The surface we are looking at belongs to an S1 motif domain-containing protein from Streptomyces. It is made mostly of strands and loops, with aromatic side chains lying among charged and polar ones. The binder covering it was an antibody Fv, with its heavy chain (HC) and light chain (LC) each numbered sequentially.

Here is the target: MTTEQSWEGAKRTYPLGSVAQGRVKDRFPYGVFLELDDAPGVNGFLDLVSYNPDGTLNDPEIPPVPLPQVGDRVEGVVADHVDRDRQIRIRVGPPFWES

And here is the starting design: VH: EVQLVQSGAEVKKPGSSVKVSCKASGGTFSRYNFSWVRQAPGQGLEWMGGIIHFNDKINYAQKFQGRVTITADESTSTAYMELSSLRSEDTAVYYCARGDENYGLWFESWGQGTLVTVSS VL: NFMLTQPHSVSESPGKTVTISCTRSSGSIGDYNVYWYQQRPGSAPTTVIYRNDKRPSGVPDRFSGSIDSSSNSASLTISGLKTEDEADYYCQSYGDTTPALVFGGGTKLTVL

Predicted starting complex, target first:
Amino acid sequence: MTTEQSWEGAKRTYPLGSVAQGRVKDRFPYGVFLELDDAPGVNGFLDLVSYNPDGTLNDPEIPPVPLPQVGDRVEGVVADHVDRDRQIRIRVGPPFWES
Amino acid sequence: EVQLVQSGAEVKKPGSSVKVSCKASGGTFSRYNFSWVRQAPGQGLEWMGGIIHFNDKINYAQKFQGRVTITADESTSTAYMELSSLRSEDTAVYYCARGDENYGLWFESWGQGTLVTVSS
Amino acid sequence: NFMLTQPHSVSESPGKTVTISCTRSSGSIGDYNVYWYQQRPGSAPTTVIYRNDKRPSGVPDRFSGSIDSSSNSASLTISGLKTEDEADYYCQSYGDTTPALVFGGGTKLTVL
Repeated sequence: MTTEQSWEGAKRTYPLGSVAQGRVKDRFPYGVFLELDDAPGVNGFLDLVSYNPDGTLNDPEIPPVPLPQVGDRVEGVVADHVDRDRQIRIRVGPPFWES
Repeated sequence: EVQLVQSGAEVKKPGSSVKVSCKASGGTFSRYNFSWVRQAPGQGLEWMGGIIHFNDKINYAQKFQGRVTITADESTSTAYMELSSLRSEDTAVYYCARGDENYGLWFESWGQGTLVTVSS
Repeated sequence: NFMLTQPHSVSESPGKTVTISCTRSSGSIGDYNVYWYQQRPGSAPTTVIYRNDKRPSGVPDRFSGSIDSSSNSASLTISGLKTEDEADYYCQSYGDTTPALVFGGGTKLTVL
């Protein structure tokens, strides 16, 4: 299966608004890359501003919850398909502008 | 196969600027994060800065903030690093490096290096 | 805002095993993946370990990586040493502050 076929398959598996589960495979200050349970070899990505499990990201008096650690399991909502990067973008908790 | 080919060696005077290029062959240029890493003679590797393709944000190491400019030209698949106000301690080999097409700022592939010599 | 400390040099005989340590000065070694690079004299670095313990295609399986939380360190282990393994080795990782990409100081491996 080609890289392009795998990406198109992943978008069908993870439509916008669906629930995705995966494990953190790489962690950076700006976000974490996930190995998605139902699309191995296709990156899930959870950025710093999309990690809002407690709904407090927009409150400057509360420290942000740290990004998940390498090896942690993550469950979130598919917020975007980014064709340029072949990434399934994940959000955990409410968008920071709605809390 | 993807290769990173850098511009040739340069000899510069203190106070001048240098611009090093790094042309990527093969693949889609915009899918790769690029970094610049330097190595002074007999010294270790030092990260200067890089492009995070997730949001096209450029990050600079604090030591180089204000003196280094990293840019890219997608139409020619070329990354650039310009270092200004050169000093003798800037004499080094300058490498471009990139991650794989799906990962962040780590260094799967390296250019051949560009020697920049700063002497009066 | 942290350091990765490596021994300046290590040496060992052909056929033996060597371990190069990479100790993190602050924060947990497990918070971010560790990467290892080999640099032969006069050459650009190449990656020998990524994401703590994985080998890129073409890297022999005698190269392995590991993490030890108790000593807050990573290790590169090279078994069955060959003279061609004589090189400088660098670890690399990240911190919480942006930008926070840090290389270790490097270790010269001599195969005697």

All structures were computed, and every effect reflects how a modelled interface was rated, with nothing measured.

## Step 1: LC Y94R

LC Y94R ranked far worse than the start, our first parent sequence. In CDR-L3, the tyrosine had rested against target Phe28 and Pro29. Arginine gave no reliable pose, perhaps because a flexible, charged side chain suited that nonpolar patch poorly.

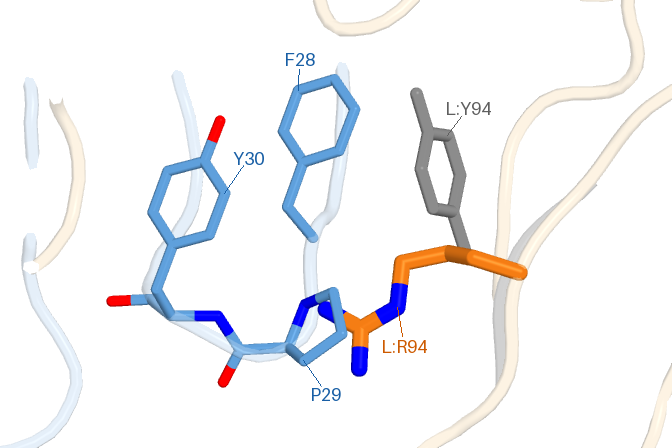
LC Y94R overlaid on the parent pose, with the old side chain gray, the new one orange, and target Phe28, Pro29 and Tyr30 blue. Dashes in these pictures mark polar contacts in a single prediction; the description keeps to bonds found in a majority of the models.

## Step 2: HC W106F, LC Y94S

Pairing HC W106F with LC Y94S brought a large predicted loss. HC Trp106 had only grazed target Asp26, while serine removed the ring lying against target Phe28 and Pro29. The complex could not be placed confidently, and either mutation might have been responsible.

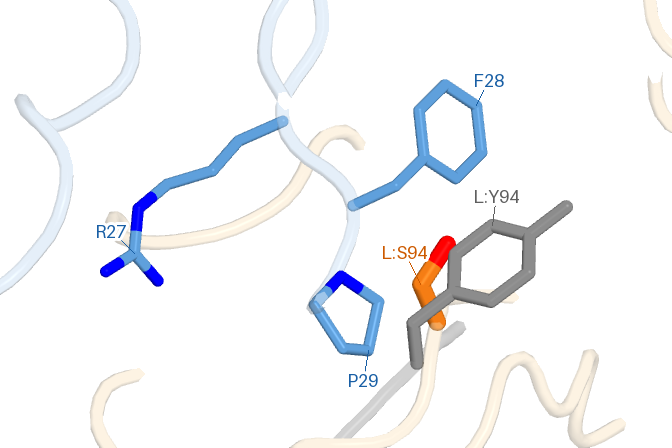
LC Y94S beside target Arg27, Phe28 and Pro29.

## Step 3: HC F54R, HC W106F

HC F54R with HC W106F underperformed badly in silico. HC Phe54, in CDR-H2, had met target Phe45. Losing that aromatic pairing may have hurt, but the pose was uncertain and the tryptophan had changed too.

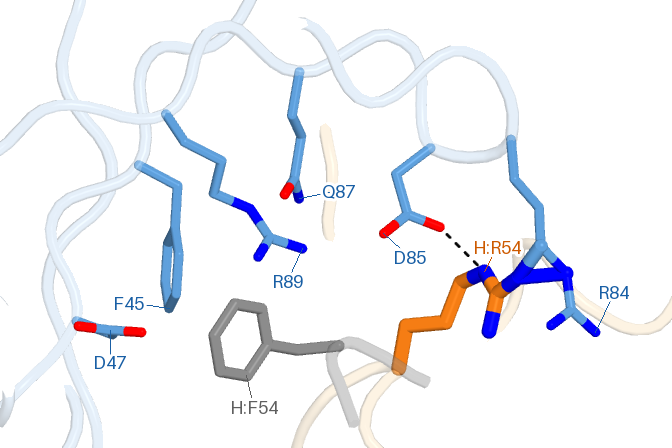
HC F54R near target Phe45, Arg84, Asp85 and Arg89.

## Step 4: LC N33S

LC N33S was a poorer predicted binder. This CDR-L1 asparagine had hydrogen-bonded to target Asp26 and the Lys25 backbone while touching Val70. Serine was probably too short to do the same, though no dependable pose confirmed it.

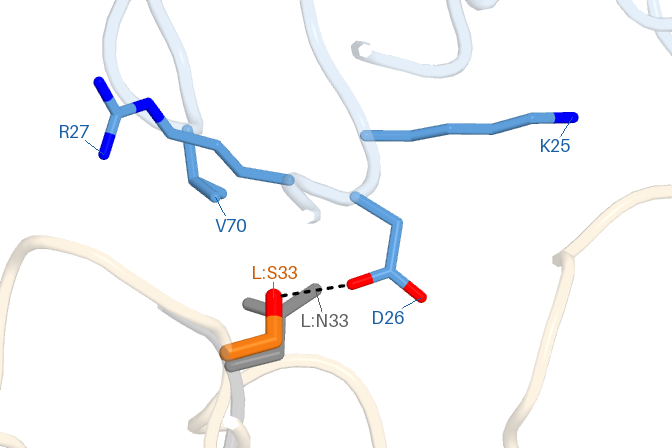
LC N33S with target Lys25, Asp26 and Val70.

## Step 5: HC Y103P

HC Y103P ranked about level, so the parent sequence stayed. In CDR-H3, tyrosine had leaned on target Lys25, whereas proline met Phe33 and Asn43. LC Arg51 gained a salt bridge to target Asp26, and HC Asn102 lost its backbone hydrogen bond to target Asn43. Those changes may have cancelled out.

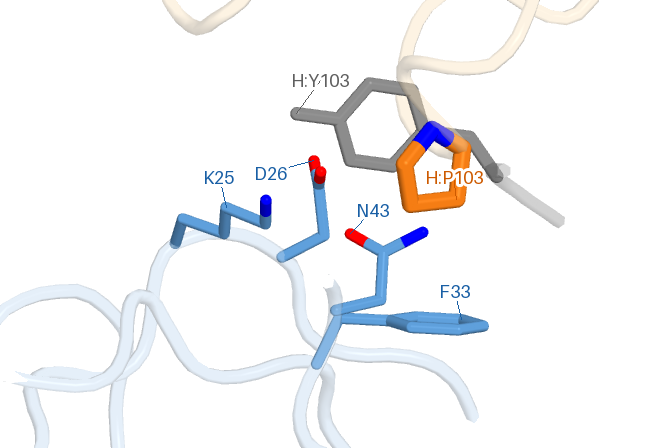
HC Y103P among target Lys25, Phe33 and Asn43.

## Step 6: LC N33R, LC Y94H

The predicted effect of LC N33R with LC Y94H was strongly negative. Together they replaced the amide bonded to target Lys25 and Asp26 and the tyrosine covering Phe28 and Pro29. No trustworthy pose emerged, and their contributions could not be separated.

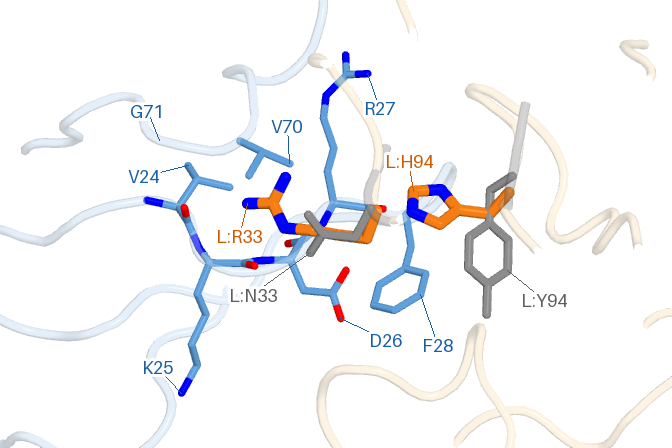
LC N33R and Y94H overlaid on the parent pose, near target Lys25, Asp26, Phe28 and Val70.

## Step 7: HC W106L

HC W106L alone ranked far worse. The tryptophan's faint contact with target Asp26 did not explain this, and leucine left the pose unresolved. The large ring may have supported CDR-H3 or the pairing of the chains.

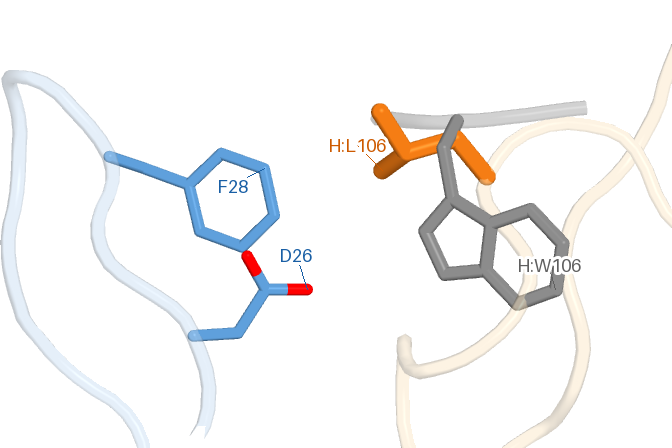
HC W106L overlaid on the parent pose, by target Asp26 and Phe28.

## Step 8: LC D31T

LC D31T gave a predicted gain and entered the parent sequence. Aspartate had touched and hydrogen-bonded to target Gln69. Threonine lay against Arg27 and Gln69, and its backbone bonded to that of target Val70. HC Tyr103 also gained a hydrogen bond to target Asp85. A neutral, branched side chain may have seated CDR-L1 more closely.

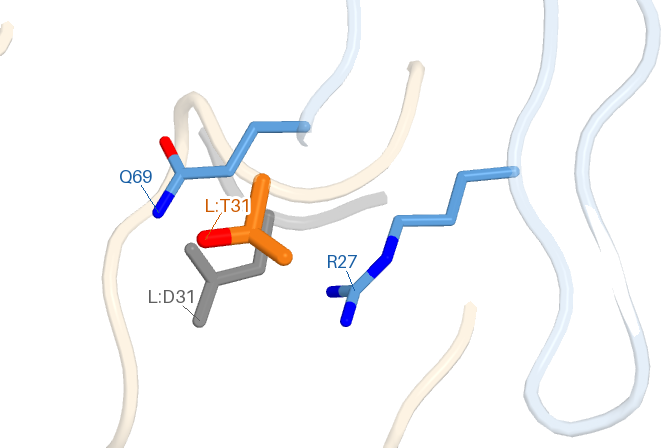
LC D31T beside target Arg27 and Gln69.

## Step 9: HC N55L, LC Y32N

HC N55L with LC Y32N ranked far better, and both were carried forward. HC Asn55 had lacked a steady partner, but leucine reached target Tyr30 and Phe45, plausibly burying more nonpolar surface. Nearby, HC Ile52 and Phe54 picked up target Phe28, with HC Phe54 also trading Tyr30 for Phe33. LC Asn32 gave up the tyrosine's contact with target Phe28 but stayed against Arg27, adding a hydrogen bond. This step could credit only the pair.

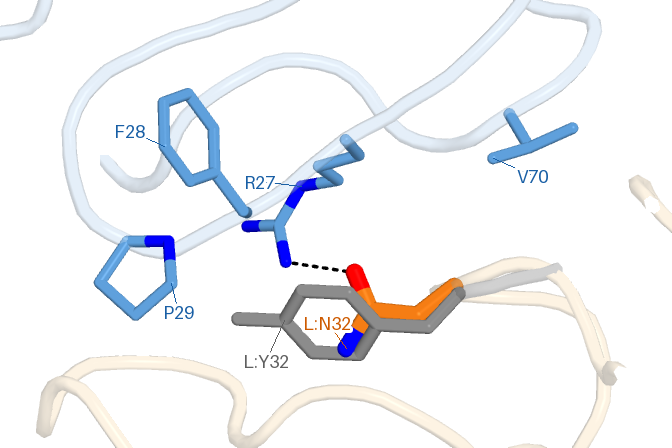
LC Y32N with target Arg27 and Phe28.

## Step 10: HC L105A, LC T31S

HC L105A plus LC T31S underperformed the new parent sequence in silico. HC Leu105 had nestled against target Asp26, Phe28 and Phe33, and alanine held none of them steadily. Serine kept the backbone bond to target Val70 and bonded to Gln69. Lost leucine packing seemed the likelier cause, though it was not isolated.

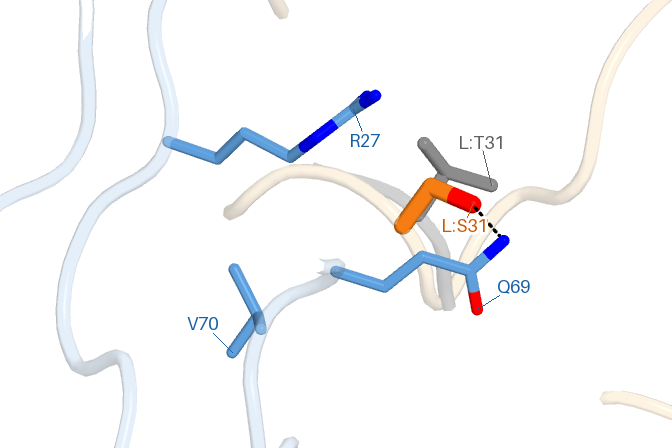
LC T31S near target Arg27, Gln69 and Val70.

## Step 11: LC N33Y

A large predicted loss followed LC N33Y. There was no reliable pose to inspect, but a bulky ring probably could not fit where asparagine had bonded to target Lys25 and Asp26.

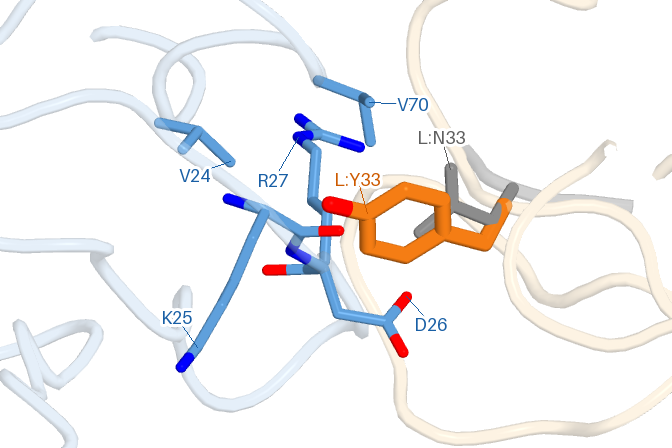
LC N33Y overlaid on the parent pose, against target Lys25, Asp26 and Val70.

## Step 12: LC N33D

LC N33D was a much poorer predicted binder, again with an uncertain pose. Aspartate matched asparagine's size, but its side chain could not donate hydrogen bonds and would have faced the like charge of target Asp26. Taken with serine and tyrosine, this suggested that both size and amide chemistry mattered.

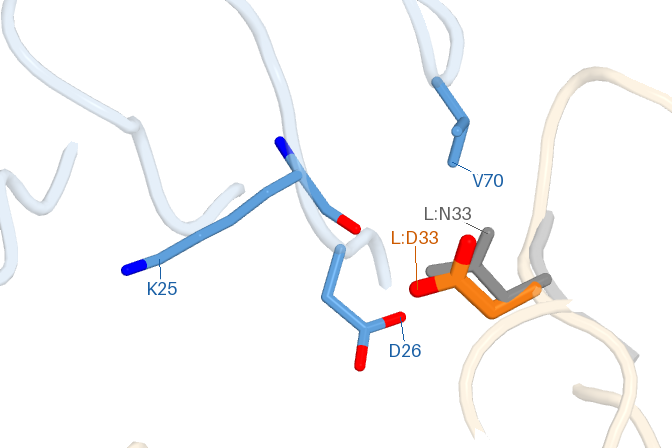
LC N33D overlaid on the parent pose, beside target Lys25, Asp26 and Val70.

## Step 13: LC P99L

LC P99L ranked far worse. Proline had touched target Tyr30, and leucine reached both Pro29 and Tyr30, so the local contacts offered no explanation. However, HC Ile52 lost target Phe28 and Tyr30, and HC Phe54 lost Gln87. Proline's rigidity may have kept CDR-L3 in a shape that let the heavy chain settle.

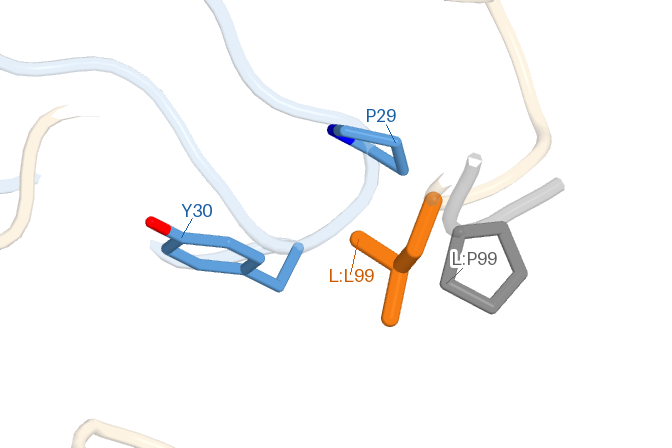
LC P99L with target Pro29 and Tyr30.

## Step 14: HC L55P, LC D96N

For HC L55P with LC D96N, the predicted effect was sharply negative. Proline lost leucine's hold on target Tyr30 and Phe45, and neighbouring aromatic contacts fell away, suggesting a distorted CDR-H2. LC Asp96's salt bridge to target Arg27 gave way to a backbone hydrogen bond. Either change could have contributed.

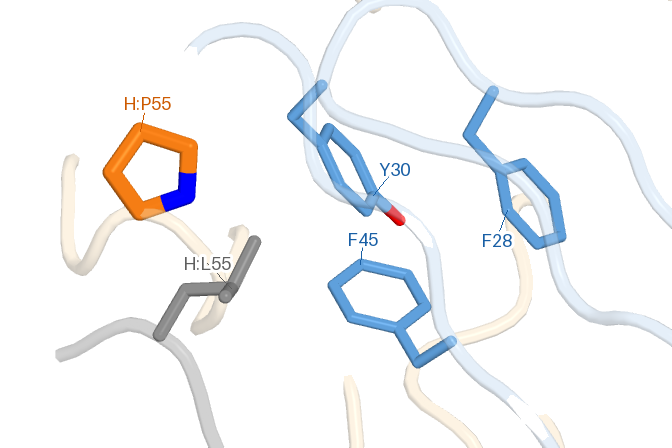
HC L55P near target Phe28, Tyr30 and Phe45.

## Step 15: HC N59W, HC Y103G

HC N59W with HC Y103G outperformed the parent sequence in silico and replaced it. Asparagine had touched and hydrogen-bonded to target Tyr30, whereas tryptophan spread across Phe28, Pro29 and Tyr30. Glycine surrendered the tyrosine's contacts with target Asp85 and only brushed Phe33. Meanwhile, HC His53 and Phe54 gained backbone hydrogen bonds to target Arg84 and Arg89, respectively. Broader aromatic packing or a more flexible CDR-H3 might have helped, but neither mutation was tried alone.

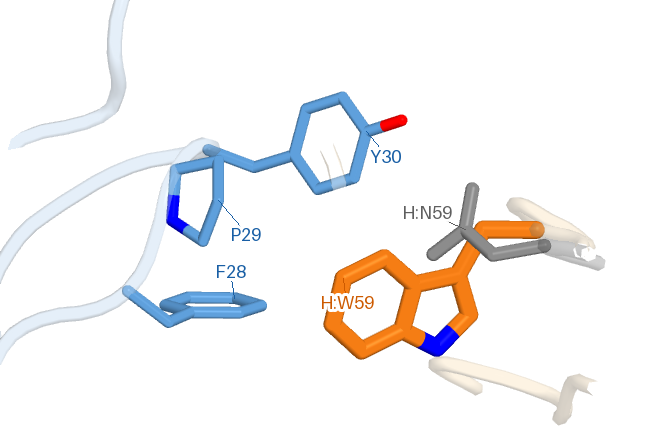
HC N59W beside target Phe28, Pro29 and Tyr30.

## Step 16: HC L105A, LC N32Y

Combining HC L105A and LC N32Y produced a predicted loss. Alanine scarcely reached target Asp26, Phe28 and Phe33, where leucine had fitted. The restored tyrosine kept a hydrogen bond to target Arg27 and added Phe28, which HC Trp59 lost. Suspicion again fell on the alanine, though it again had a companion.

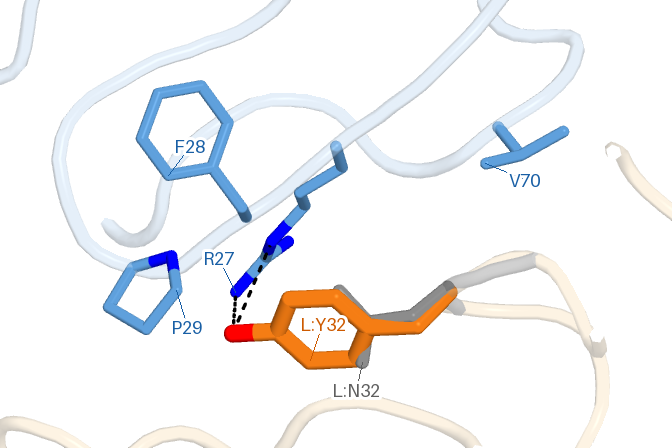
LC N32Y near target Arg27 and Phe28.

## Step 17: HC L55A

HC L55A ranked worse and was not kept. Leucine had lain against target Phe45, while alanine found no lasting contact, and HC Asp56 lost its salt bridge to target Arg84. Alongside asparagine and proline, this suggested a need for nonpolar reach.

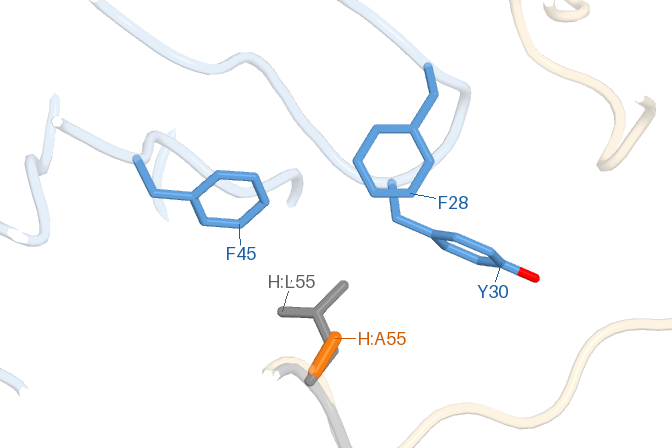
HC L55A with target Phe28, Tyr30 and Phe45.

## What the predictions favored

The best design overall came from step 15. It carried HC N55L, N59W and Y103G with LC D31T and Y32N, had a confidently modelled interface, and ranked far better than the start.

Its sequence was: VH: EVQLVQSGAEVKKPGSSVKVSCKASGGTFSRYNFSWVRQAPGQGLEWMGGIIHFLDKIWYAQKFQGRVTITADESTSTAYMELSSLRSEDTAVYYCARGDENGGLWFESWGQGTLVTVSS VL: NFMLTQPHSVSESPGKTVTISCTRSSGSIGTNNVYWYQQRPGSAPTTVIYRNDKRPSGVPDRFSGSIDSSSNSASLTISGLKTEDEADYYCQSYGDTTPALVFGGGTKLTVL

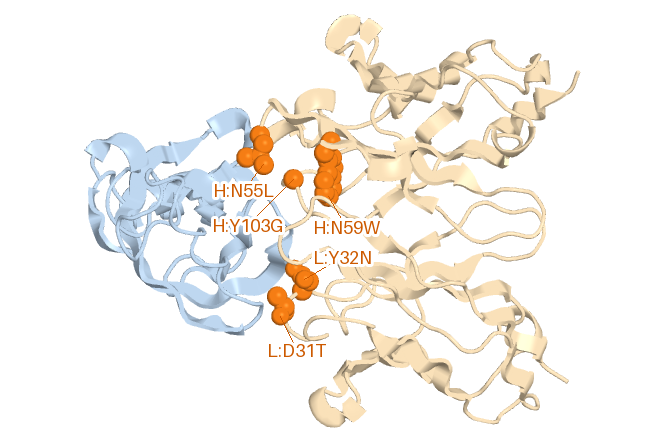
The final complex, with the target pale blue, the binder pale orange, and side chains differing from the start as orange spheres.

So what did this target want? The predictions favored nonpolar cover over its Phe28, Pro29, Tyr30, Phe33 and Phe45. That came from aromatic HC Phe54, HC Trp59 and LC Tyr94, aliphatic HC Ile52, Leu55 and Leu105, and rigid LC Pro99. Among these, single mutations directly supported LC Tyr94, LC Pro99 and HC Leu55.

Along target Lys25, Asp26, Arg27 and Val70, they favored compact, neutral, polar residues: LC Asn33 above all, LC Thr31 and, less certainly, LC Asn32. Acidic HC Asp56 and Glu101 paired with target Arg84 and Arg86, though neither was varied.

The predictions argued against resizing or charging LC Asn33, putting arginine at LC 94, shortening the interface leucines, or swapping LC Pro99 or HC Trp106 for leucine, however modest their contacts looked.